# Nanobody variants against a DUF1868 domain-containing protein

The nanobody covered a surface of the DUF1868 domain-containing protein made mostly of loops: the N-terminal segment, a stretch bearing glutamates and a phenylalanine, and a neighbouring loop containing proline and aspartate. All structures and binding outcomes described here were computed, not measured.

Target sequence: MKNLTKIKFKENGEFNHFPGNTVVANLYTKQDLMEVVDIIQSRYRELPFIDKFTLTPRNSIHMTVIELLCHENRETEFWSSNLPLDTPLQEIHDYFAKQLEIFPLLDEEIHMRITEMGKQNILVEPADEASAKRLEEIRTYVSEKAGVCFPNHDRYQFHISIGYLRIPLTEEEEEEFTKVRAELTEILLEKIPTITVNRIDYTVFEDMRQFVPYHEKFK

Starting nanobody: EVQLVESGGGLVQPGGSLTLSCAASGFTDKNYMLAWYRQAPGKKRELVAGIGRSGIDAYADSVKGRFTISRDNAKNSVYLQMNSLRAEDTAVYYCAAVFVIDDENDFIERYWGQGTLVTVSS

Here is the predicted structure of the unmutated complex.
């Protein structure tokens, strides 16, 4: 079993250098969402087993639209068909910037519906057929241009990470956690049943703390 | 327990064709890709083609246009149609199941069949 979480984080829960690129909707400017994220993370801090998680920094709250490449996972199934496995990371960043130069701008809003609180993420799905179709178009466009098609491409679960579980829970801990997540799901559905996405960017990252649009990072 | 059983390998002339088959069983998770890998003598095992449950496929550059992967979800089987075979296609071909266990794509398992030998020789 491959476990990238062990590479993303040190044993003590601190962030590791884990550079890569991805296409995301950054969401940390959405006040209504961030208020609920604060509620969820505050509740996680009360868990007896919170030390098994690393909570997502506020500036890192996002929804991934489609994953691209990371430096630490150079395996054919998770790589570009257009690039050698040993391609230097900066060259990869620049290559995808070029391939996505004529990126379909989001000229209409995408609406996501919250479905539940998962173990470490808010699970979401397109709220309507137009949003589902637009996300599919963007994912197909990026996948074709970048030559990246992960094993779960056609069954991707959209989500908003609020933390990372680094150490497996015991059966007793899982039982307690299930109850907490059910309570948090009710709060989510009451307070923020939908999320509006009005911007999607090709981004680069040095670790899980922030996803920076390529053109902001490299002028 | 996941089991993968390959068949269809053999000896074939350059330019010839073969169809590899793989019967997969014991799956409890729906988030998986079925794939064919190959390993030539003295080389690393490499992905040849993969296909997701919805039928989206991907191919190694070396086989694009010559090989076709297909999947029968009712039979839980995957097939590799190999046309225009070349000497460099000689390898042991492995059926594989690739499971993405988590939503973050951080936990990935691979299960392997026993392999079936394909020899392309005049």
């Amino acid at each position: 079993m491959k476990n990238l979480t062990k590479i993303k984080f040190k044993e003590n829960g601190e962030f590791n250098h884990f550079p890569g690129n991805t296409v995301v909707a950054n969401l940390y400017t959405k006040q209504d969402l961030m208020e609920v994220v604060d509620i969820i993370q505050s509740r996680y801090r009360e868990l007896p087993f919170i030390d098994k998680f690393t909570l997502t920094p506020r500036n890192s709250i996002h929804m991934t639209v489609i994953e691209l490449l990371c430096h630490e996972n150079r395996e054919t199934e998770f790589w570009s068909s257009n690039l050698p496995l040993d391609t230097p990371l900066q060259e990869i960043h620049d290559y995808f910037a070029k391939q996505l130069e004529i990126f379909p701008l989001l000229d209409e809003e995408i609406h996501m519906r919250i479905t539940e609180m998962g173990k470490q993420n808010i699970l979401v799905e397109p709220a309507d057929e137009a949003s589902a179709k637009r996300l599919e178009e963007i994912r197909t466009y990026v996948s074709e241009k970048a030559g990246v098609c992960f094993p779960n491409h056609d069954r991707y679960q959209f989500h908003i990470s609020i933390g990372y579980l680094r150490i497996p829970l015991t059966e007793e801990e899982e039982e307690e956690f299930t109850k907490v997540r059910a309570e948090l799901t009710e709060i989510l559905l009451e307070k923020i049943p939908t999320i509006t996405v009005n911007r999607i960017d090709y981004t680069v990252f040095e670790d899980m703390r922030q996803f920076v649009p390529y053109h902001e990072k490299f002028k | 327990e996941v089991q993968l059983v390959e068949s269809g390998g053999g000896l074939v002339q350059p330019g010839g064709s073969l169809t590899l088959s793989c019967a997969a069983s014991g799956f409890t998770d729906k988030n998986y890709m079925l794939a064919w890998y190959r390993q030539a003598p003295g080389k690393k095992r490499e992905l040849v083609a993969g296909i997701g449950r919805s039928g989206i496929d991907a191919y190694a550059d070396s086989v694009k246009g010559r090989f076709t992967i297909s999947r029968d979800n009712a039979k839980n089987s995957v097939y590799l149609q190999m046309n225009s075979l070349r000497a460099e296609d000689t390898a042991v071909y492995y059926c594989a199941a690739v499971f993405v266990i988590d939503d973050e794509n951080d936990f990935i398992e691979r299960y392997w069949g026993q392999g079936t030998l394909v020899t392309v020789s005049s």

Residues are numbered sequentially along each chain, not by an antibody scheme. Every swap was made in the binder, and each candidate was compared with the template, meaning the best design up to that point.

## 1. p.Asp106Arg + p.Phe107Thr

In CDR3, Asp106 paired with the backbone of target Leu4, hydrogen-bonded to Thr5 and formed a salt bridge with Lys8. Binder Phe107 lay against target Met1 and Asn3. For this variant, binding was expected to be far stronger than the starting design's.

The pose shifted. Arg106 lay along target Leu4, Phe78 and Phe150, formed a salt bridge with Glu67 and hydrogen-bonded to Lys2 and the Leu68 backbone, while binder Thr107 only grazed target Lys2. Arginine's long stem and charged tip plausibly suited this aromatic and acidic site, although neither swap was tested alone. Both entered the template.

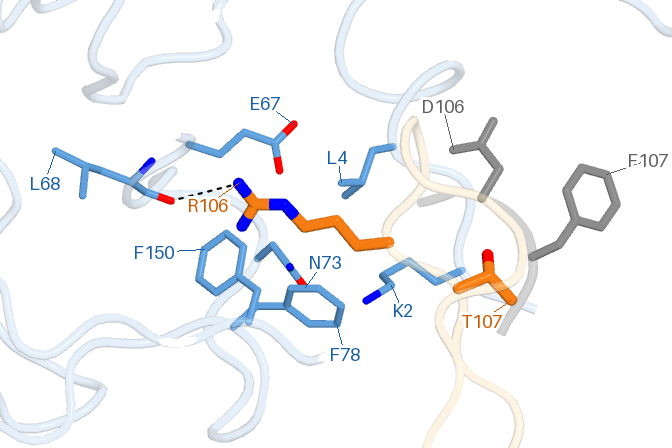
The p.Asp106Arg + p.Phe107Thr swaps, with the old binder laid onto the new pose, old side chains gray, new ones orange, and target residues including Leu4, Glu67, Phe78 and Phe150 blue. The close-ups each come from a single predicted structure, whose polar contacts are dashed; a bond that most other predictions lack is treated as absent in the text.

## 2. p.Asn105Asp

Asn105 in CDR3 rested on target Asn3 and hydrogen-bonded to Leu4 and Thr5. With this swap, the predicted affinity declined.

Asp105 kept its contacts with target Asn3 and Thr5 but lost the bond to the Leu4 backbone, and binder Arg106 lost its bond to target Lys2. Aspartate lacks the hydrogen-bond donor of an amide, which may explain the cost. The template was unchanged.

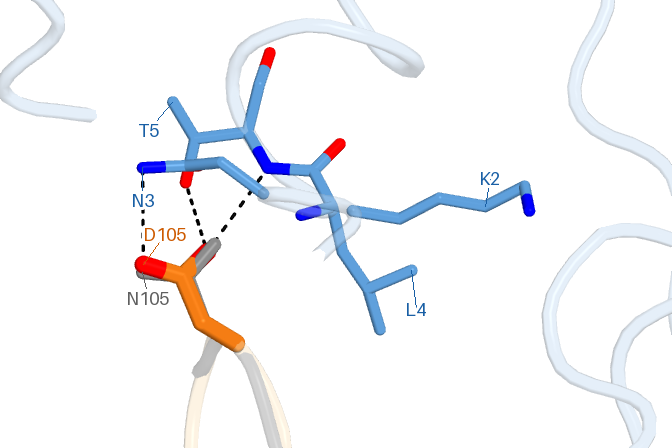
The p.Asn105Asp swap beside target Lys2, Asn3, Leu4 and Thr5.

## 3. p.Ala58Trp + p.Ile108Leu

Ala58 in CDR2 had no lasting contact, while Ile108 in CDR3 sat against target Glu77 and Phe78. Modelled binding after these swaps was stronger.

Trp58 reached target Thr76 and Ser81, and Leu108 kept the same partners as isoleucine. Binder Arg106 lost its salt bridge to target Glu67. The extra surface covered by tryptophan may have helped, but so may leucine's different shape. Both swaps were carried forward.

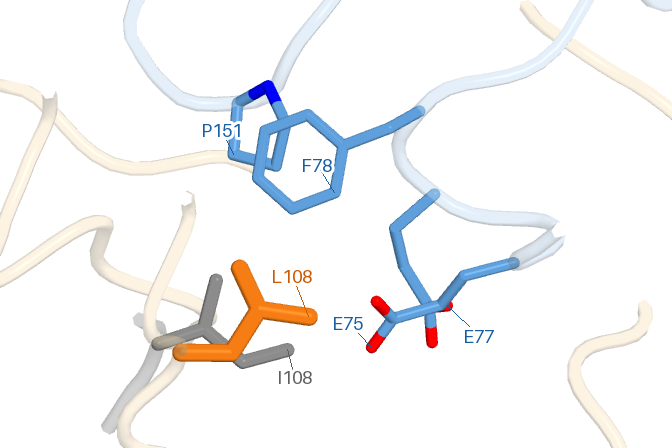
The p.Ile108Leu swap with target Glu75, Glu77, Phe78 and Pro151.

## 4. p.Arg110Asn

Arg110 in CDR3 formed a salt bridge with target Glu77. For the asparagine variant, binding was expected to be far weaker than the template's.

Asn110 made no stable contact with the target. A short, neutral side chain presumably offered neither the reach nor the charge to engage the glutamate. The template kept arginine.

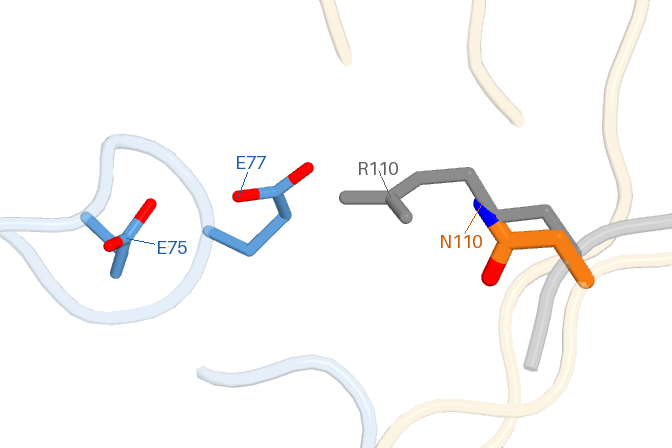
The p.Arg110Asn swap near target Glu75 and Glu77.

## 5. p.Ser54Arg + p.Arg106Asn

Ser54 in CDR2 hydrogen-bonded to target Asp154 through both backbone and side chain. Binder Arg106 touched target Leu4, Phe78 and Phe150 and bonded to Lys2 and Leu68. For this pair, the computed affinity fell sharply.

Arg54 exchanged serine's hydrogen bonds for salt bridges with target Glu136 and Asp154. Asn106 retained only target Leu4 and Phe78. The new charge pairs may have failed to offset the shorter reach at position 106, though either swap could have done harm. Neither was kept.

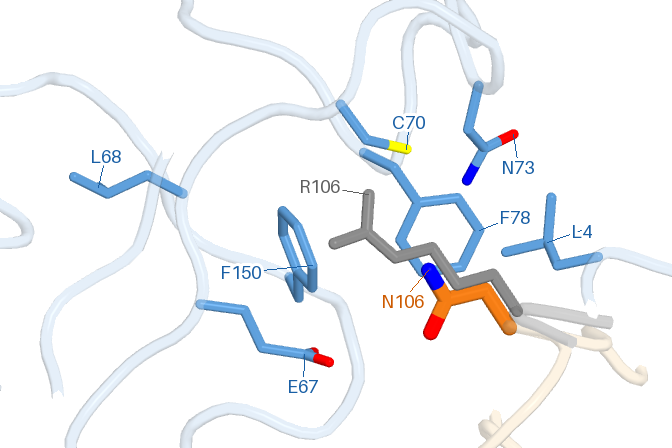
The p.Arg106Asn swap among target Leu4, Glu67, Leu68, Phe78 and Phe150.

## 6. p.Asn31Ile + p.Asp103Trp

Asn31 in CDR1 leaned on target Arg155. Asp103 in CDR3 formed a salt bridge with that same arginine and hydrogen-bonded to target Asn152. Predicted binding after the swaps was far weaker.

The candidate could not be placed reliably on the target, so its contacts were unknown. Putting hydrophobic side chains beside a charged arginine, while removing its acidic partner, was one possible cause. The template stood.

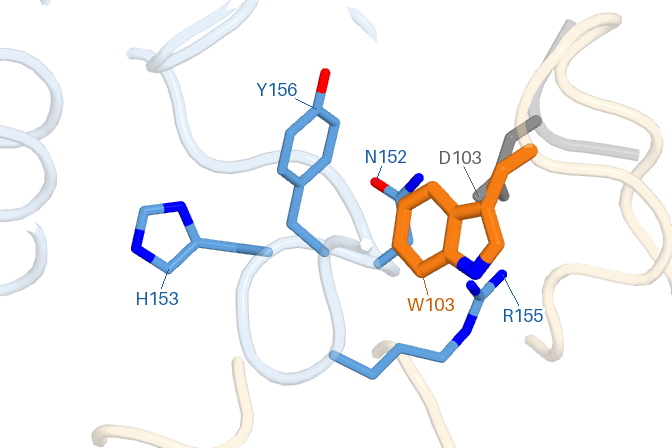
The p.Asp103Trp swap, with the variant laid onto the earlier design's pose, near target Asn152, His153, Arg155 and Tyr156.

## 7. p.Gly52Ile

Gly52 in CDR2 only brushed target Asp154. For the isoleucine variant, binding was expected to be much stronger than the template's.

Ile52 nestled against target Cys149, His153 and Asp154. Binder Met33 and Trp58 also gained contact with target Cys149. Further off, binder Arg106 regained its salt bridge to target Glu67, while binder Glu104 lost one to target Lys8. Isoleucine probably filled space that glycine had left empty, tightening the packing around it. This swap joined the template.

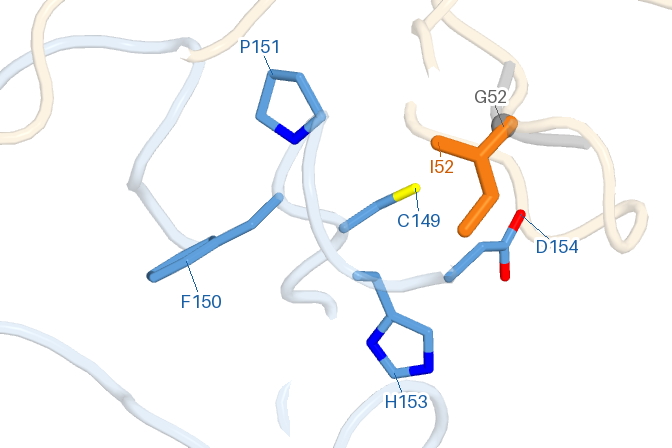
The p.Gly52Ile swap beside target Cys149, Pro151, His153 and Asp154.

## 8. p.Arg53Thr + p.Arg110Lys

Arg53 in CDR2 bonded through its backbone to target Asp154, and binder Arg110 paired with target Glu77. For this variant, the predicted affinity held about steady.

Both interactions survived. A backbone bond need not depend on the side chain, and lysine apparently supplied the length and positive charge that asparagine had lacked at position 110. The template was not replaced.

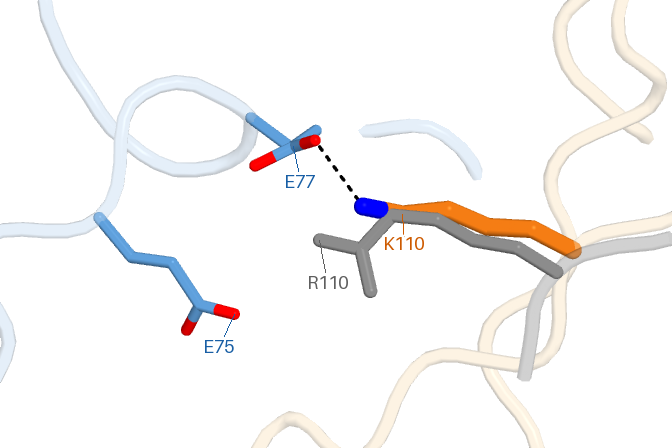
The p.Arg110Lys swap near target Glu75 and Glu77.

## 9. p.Leu108Val

Leu108 in CDR3 lay across target Glu77 and Phe78. Computed binding after the swap was far weaker.

Val108 touched target Phe78 but no longer Glu77. Binder Ile52 gained target Pro151, and binder Arg106 lost its bridge to target Glu67, a loss that candidate 3 had tolerated. Valine was probably too short to span a surface that both leucine and isoleucine had covered. Leucine stayed.

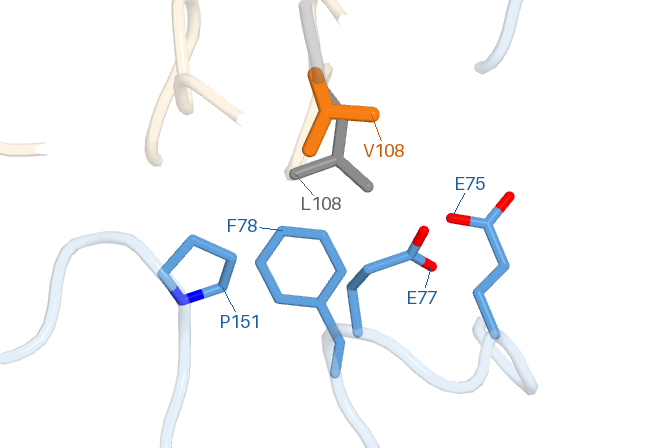
The p.Leu108Val swap with target Glu75, Glu77, Phe78 and Pro151.

## 10. p.Arg53Tyr

Binder Arg53 still met target Asp154 through a backbone hydrogen bond. For the tyrosine variant, binding was expected to be on par with the template's.

Tyr53 made the same bond. As with threonine earlier, this suggested that the main chain mattered more here than the side chain. The template retained arginine.

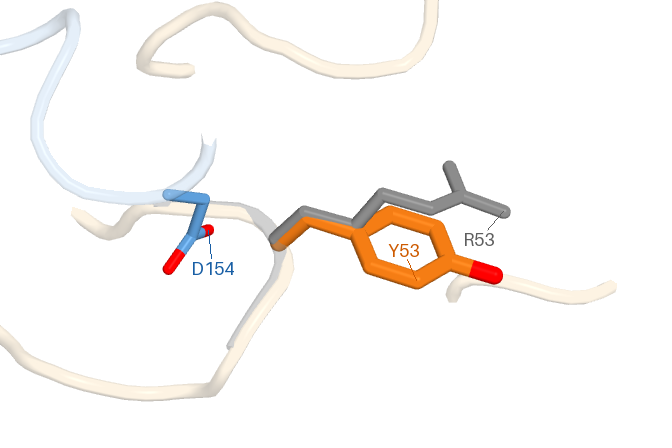
The p.Arg53Tyr swap beside target Asp154.

## 11. p.Met33Asn + p.Ile52Thr

Met33 in CDR1 contacted target Cys149 and Pro151, and Ile52 in CDR2 contacted target Cys149, His153 and Asp154. With these swaps, the modelled affinity dropped steeply.

Asn33 touched and hydrogen-bonded to target Pro151, as Thr52 did with target Asp154, but neither reached Cys149. Binder Trp58 lost contacts with target Trp79 and Ser81, and framework Lys64 lost its bond to that serine. The new polar bonds seemed a poor substitute for nonpolar packing, though each swap's share was unresolved. Both were discarded.

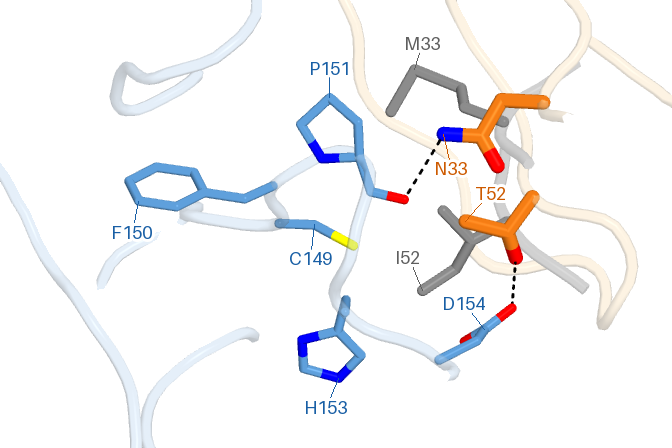
The p.Met33Asn + p.Ile52Thr swaps beside target Cys149, Pro151, His153 and Asp154.

## 12. p.Tyr32Pro + p.Trp58Lys

Tyr32 in CDR1 made only glancing contact with target Pro151. Trp58 in CDR2 covered target Thr76, Ser81 and Cys149 and bonded to the Trp79 backbone. Predicted binding after the swaps was weaker.

Pro32 had no persistent contact. Lys58 bonded to the backbone of target Thr76, Glu77, Trp79 and Cys149, but the ring's packing was gone, and binder Met33, Ile56 and Arg106 also lost contacts. The missing ring may have been responsible, or proline may have strained CDR1. The template was unchanged.

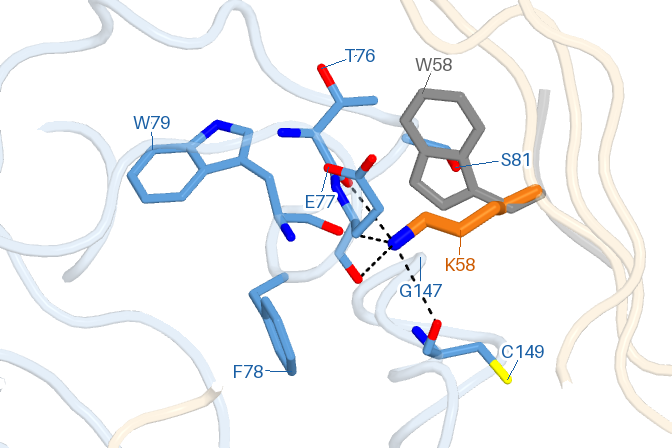
The p.Trp58Lys swap among target Thr76, Glu77, Trp79, Ser81 and Cys149.

## 13. p.Ser54Arg + p.Leu108His

Binder Ser54 hydrogen-bonded to target Asp154, and binder Leu108 rested on target Glu77 and Phe78. For this variant, binding was expected to be far weaker than the template's.

This time Arg54 found no stable partner, although binder Arg53 formed a salt bridge with target Asp154. His108 kept target Phe78 and bonded to Lys2 but left Glu77. Binder Met33 and Ile52 both lost target Cys149. Looser packing on both target loops was a likely cause, but could not be pinned on either swap. Neither was adopted.

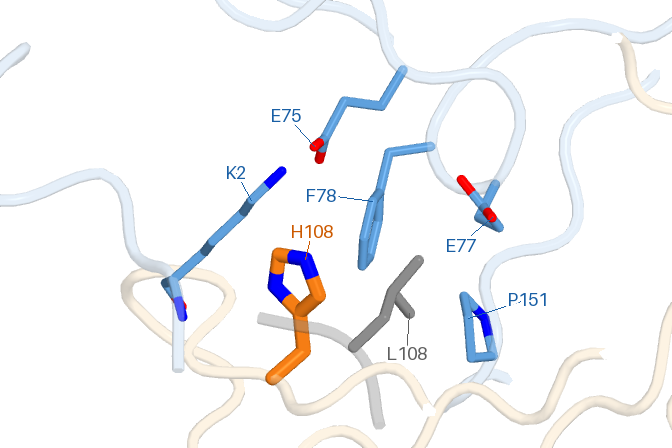
The p.Leu108His swap with target Lys2, Glu77 and Phe78.

## 14. p.Trp58Lys + p.Asn105Asp

Binder Trp58 engaged target Thr76, Trp79, Ser81 and Cys149, while binder Asn105 touched target Asn3 and bonded to the backbone of Leu4 and Thr5. For this pair, the computed affinity declined.

Lys58 again traded packing for hydrogen bonds to the target backbone, and binder Met33 lost target Cys149. Asp105 kept its backbone partners here, so the missing Leu4 bond in candidate 2 was not a general feature of aspartate. Binder Arg106 gained target Asn73 but lost its bonds to Lys2 and Glu67. The resemblance to candidate 12 pointed toward the lost ring, although p.Asn105Asp had also been unfavorable alone. The template stood.

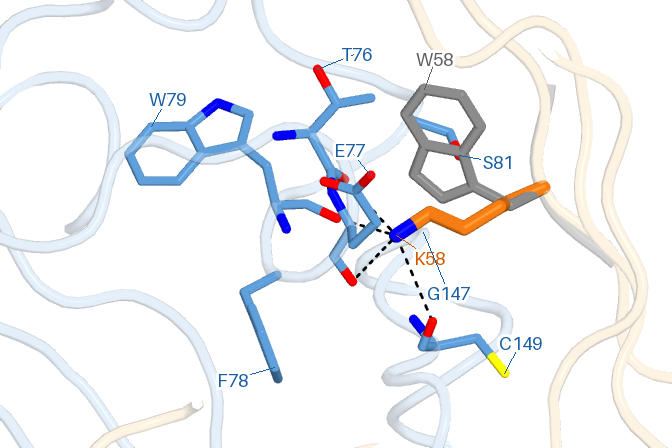
The p.Trp58Lys swap near target Thr76, Trp79, Ser81 and Cys149.

## The final design and what the target favors

The best design overall was candidate 7, which carried p.Gly52Ile + p.Ala58Trp + p.Asp106Arg + p.Phe107Thr + p.Ile108Leu. It was predicted to bind far more strongly than the starting nanobody, and its interface was modelled with confidence.

Final nanobody: EVQLVESGGGLVQPGGSLTLSCAASGFTDKNYMLAWYRQAPGKKRELVAGIIRSGIDWYADSVKGRFTISRDNAKNSVYLQMNSLRAEDTAVYYCAAVFVIDDENRTLERYWGQGTLVTVSS

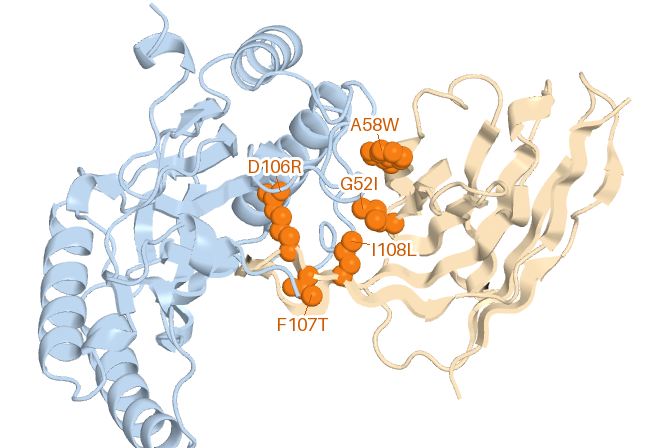
The whole final complex, with the target pale blue, the binder pale orange and the side chains that differ from the start as orange spheres.

The predictions favored nonpolar bulk around target Cys149, supplied by binder Ile52 together with Met33 and Trp58. Of these, only position 52 was tested alone. Toward the target's glutamates they favored long, positive side chains: arginine at binder position 106 for Glu67 and the nearby phenylalanines, and arginine or lysine at 110 for Glu77. Binder position 108 was best served by a leucine-sized aliphatic residue spanning target Glu77 and Phe78.

The favored design also kept polar contacts from binder Ser54 to target Asp154, binder Asp103 to target Arg155, and binder Asn105 to the target's N-terminal backbone. Position 53 tolerated quite different side chains.

Single swaps in the binder argued against aspartate at 105, valine at 108 and asparagine at 110. Less directly, paired swaps argued against polar replacements at 33, 52, 58 and 108, arginine at 54, asparagine at 106, and hydrophobic residues at 31 and 103. Candidates that gave up packing on target Cys149 were predicted to bind less well even when they gained hydrogen bonds.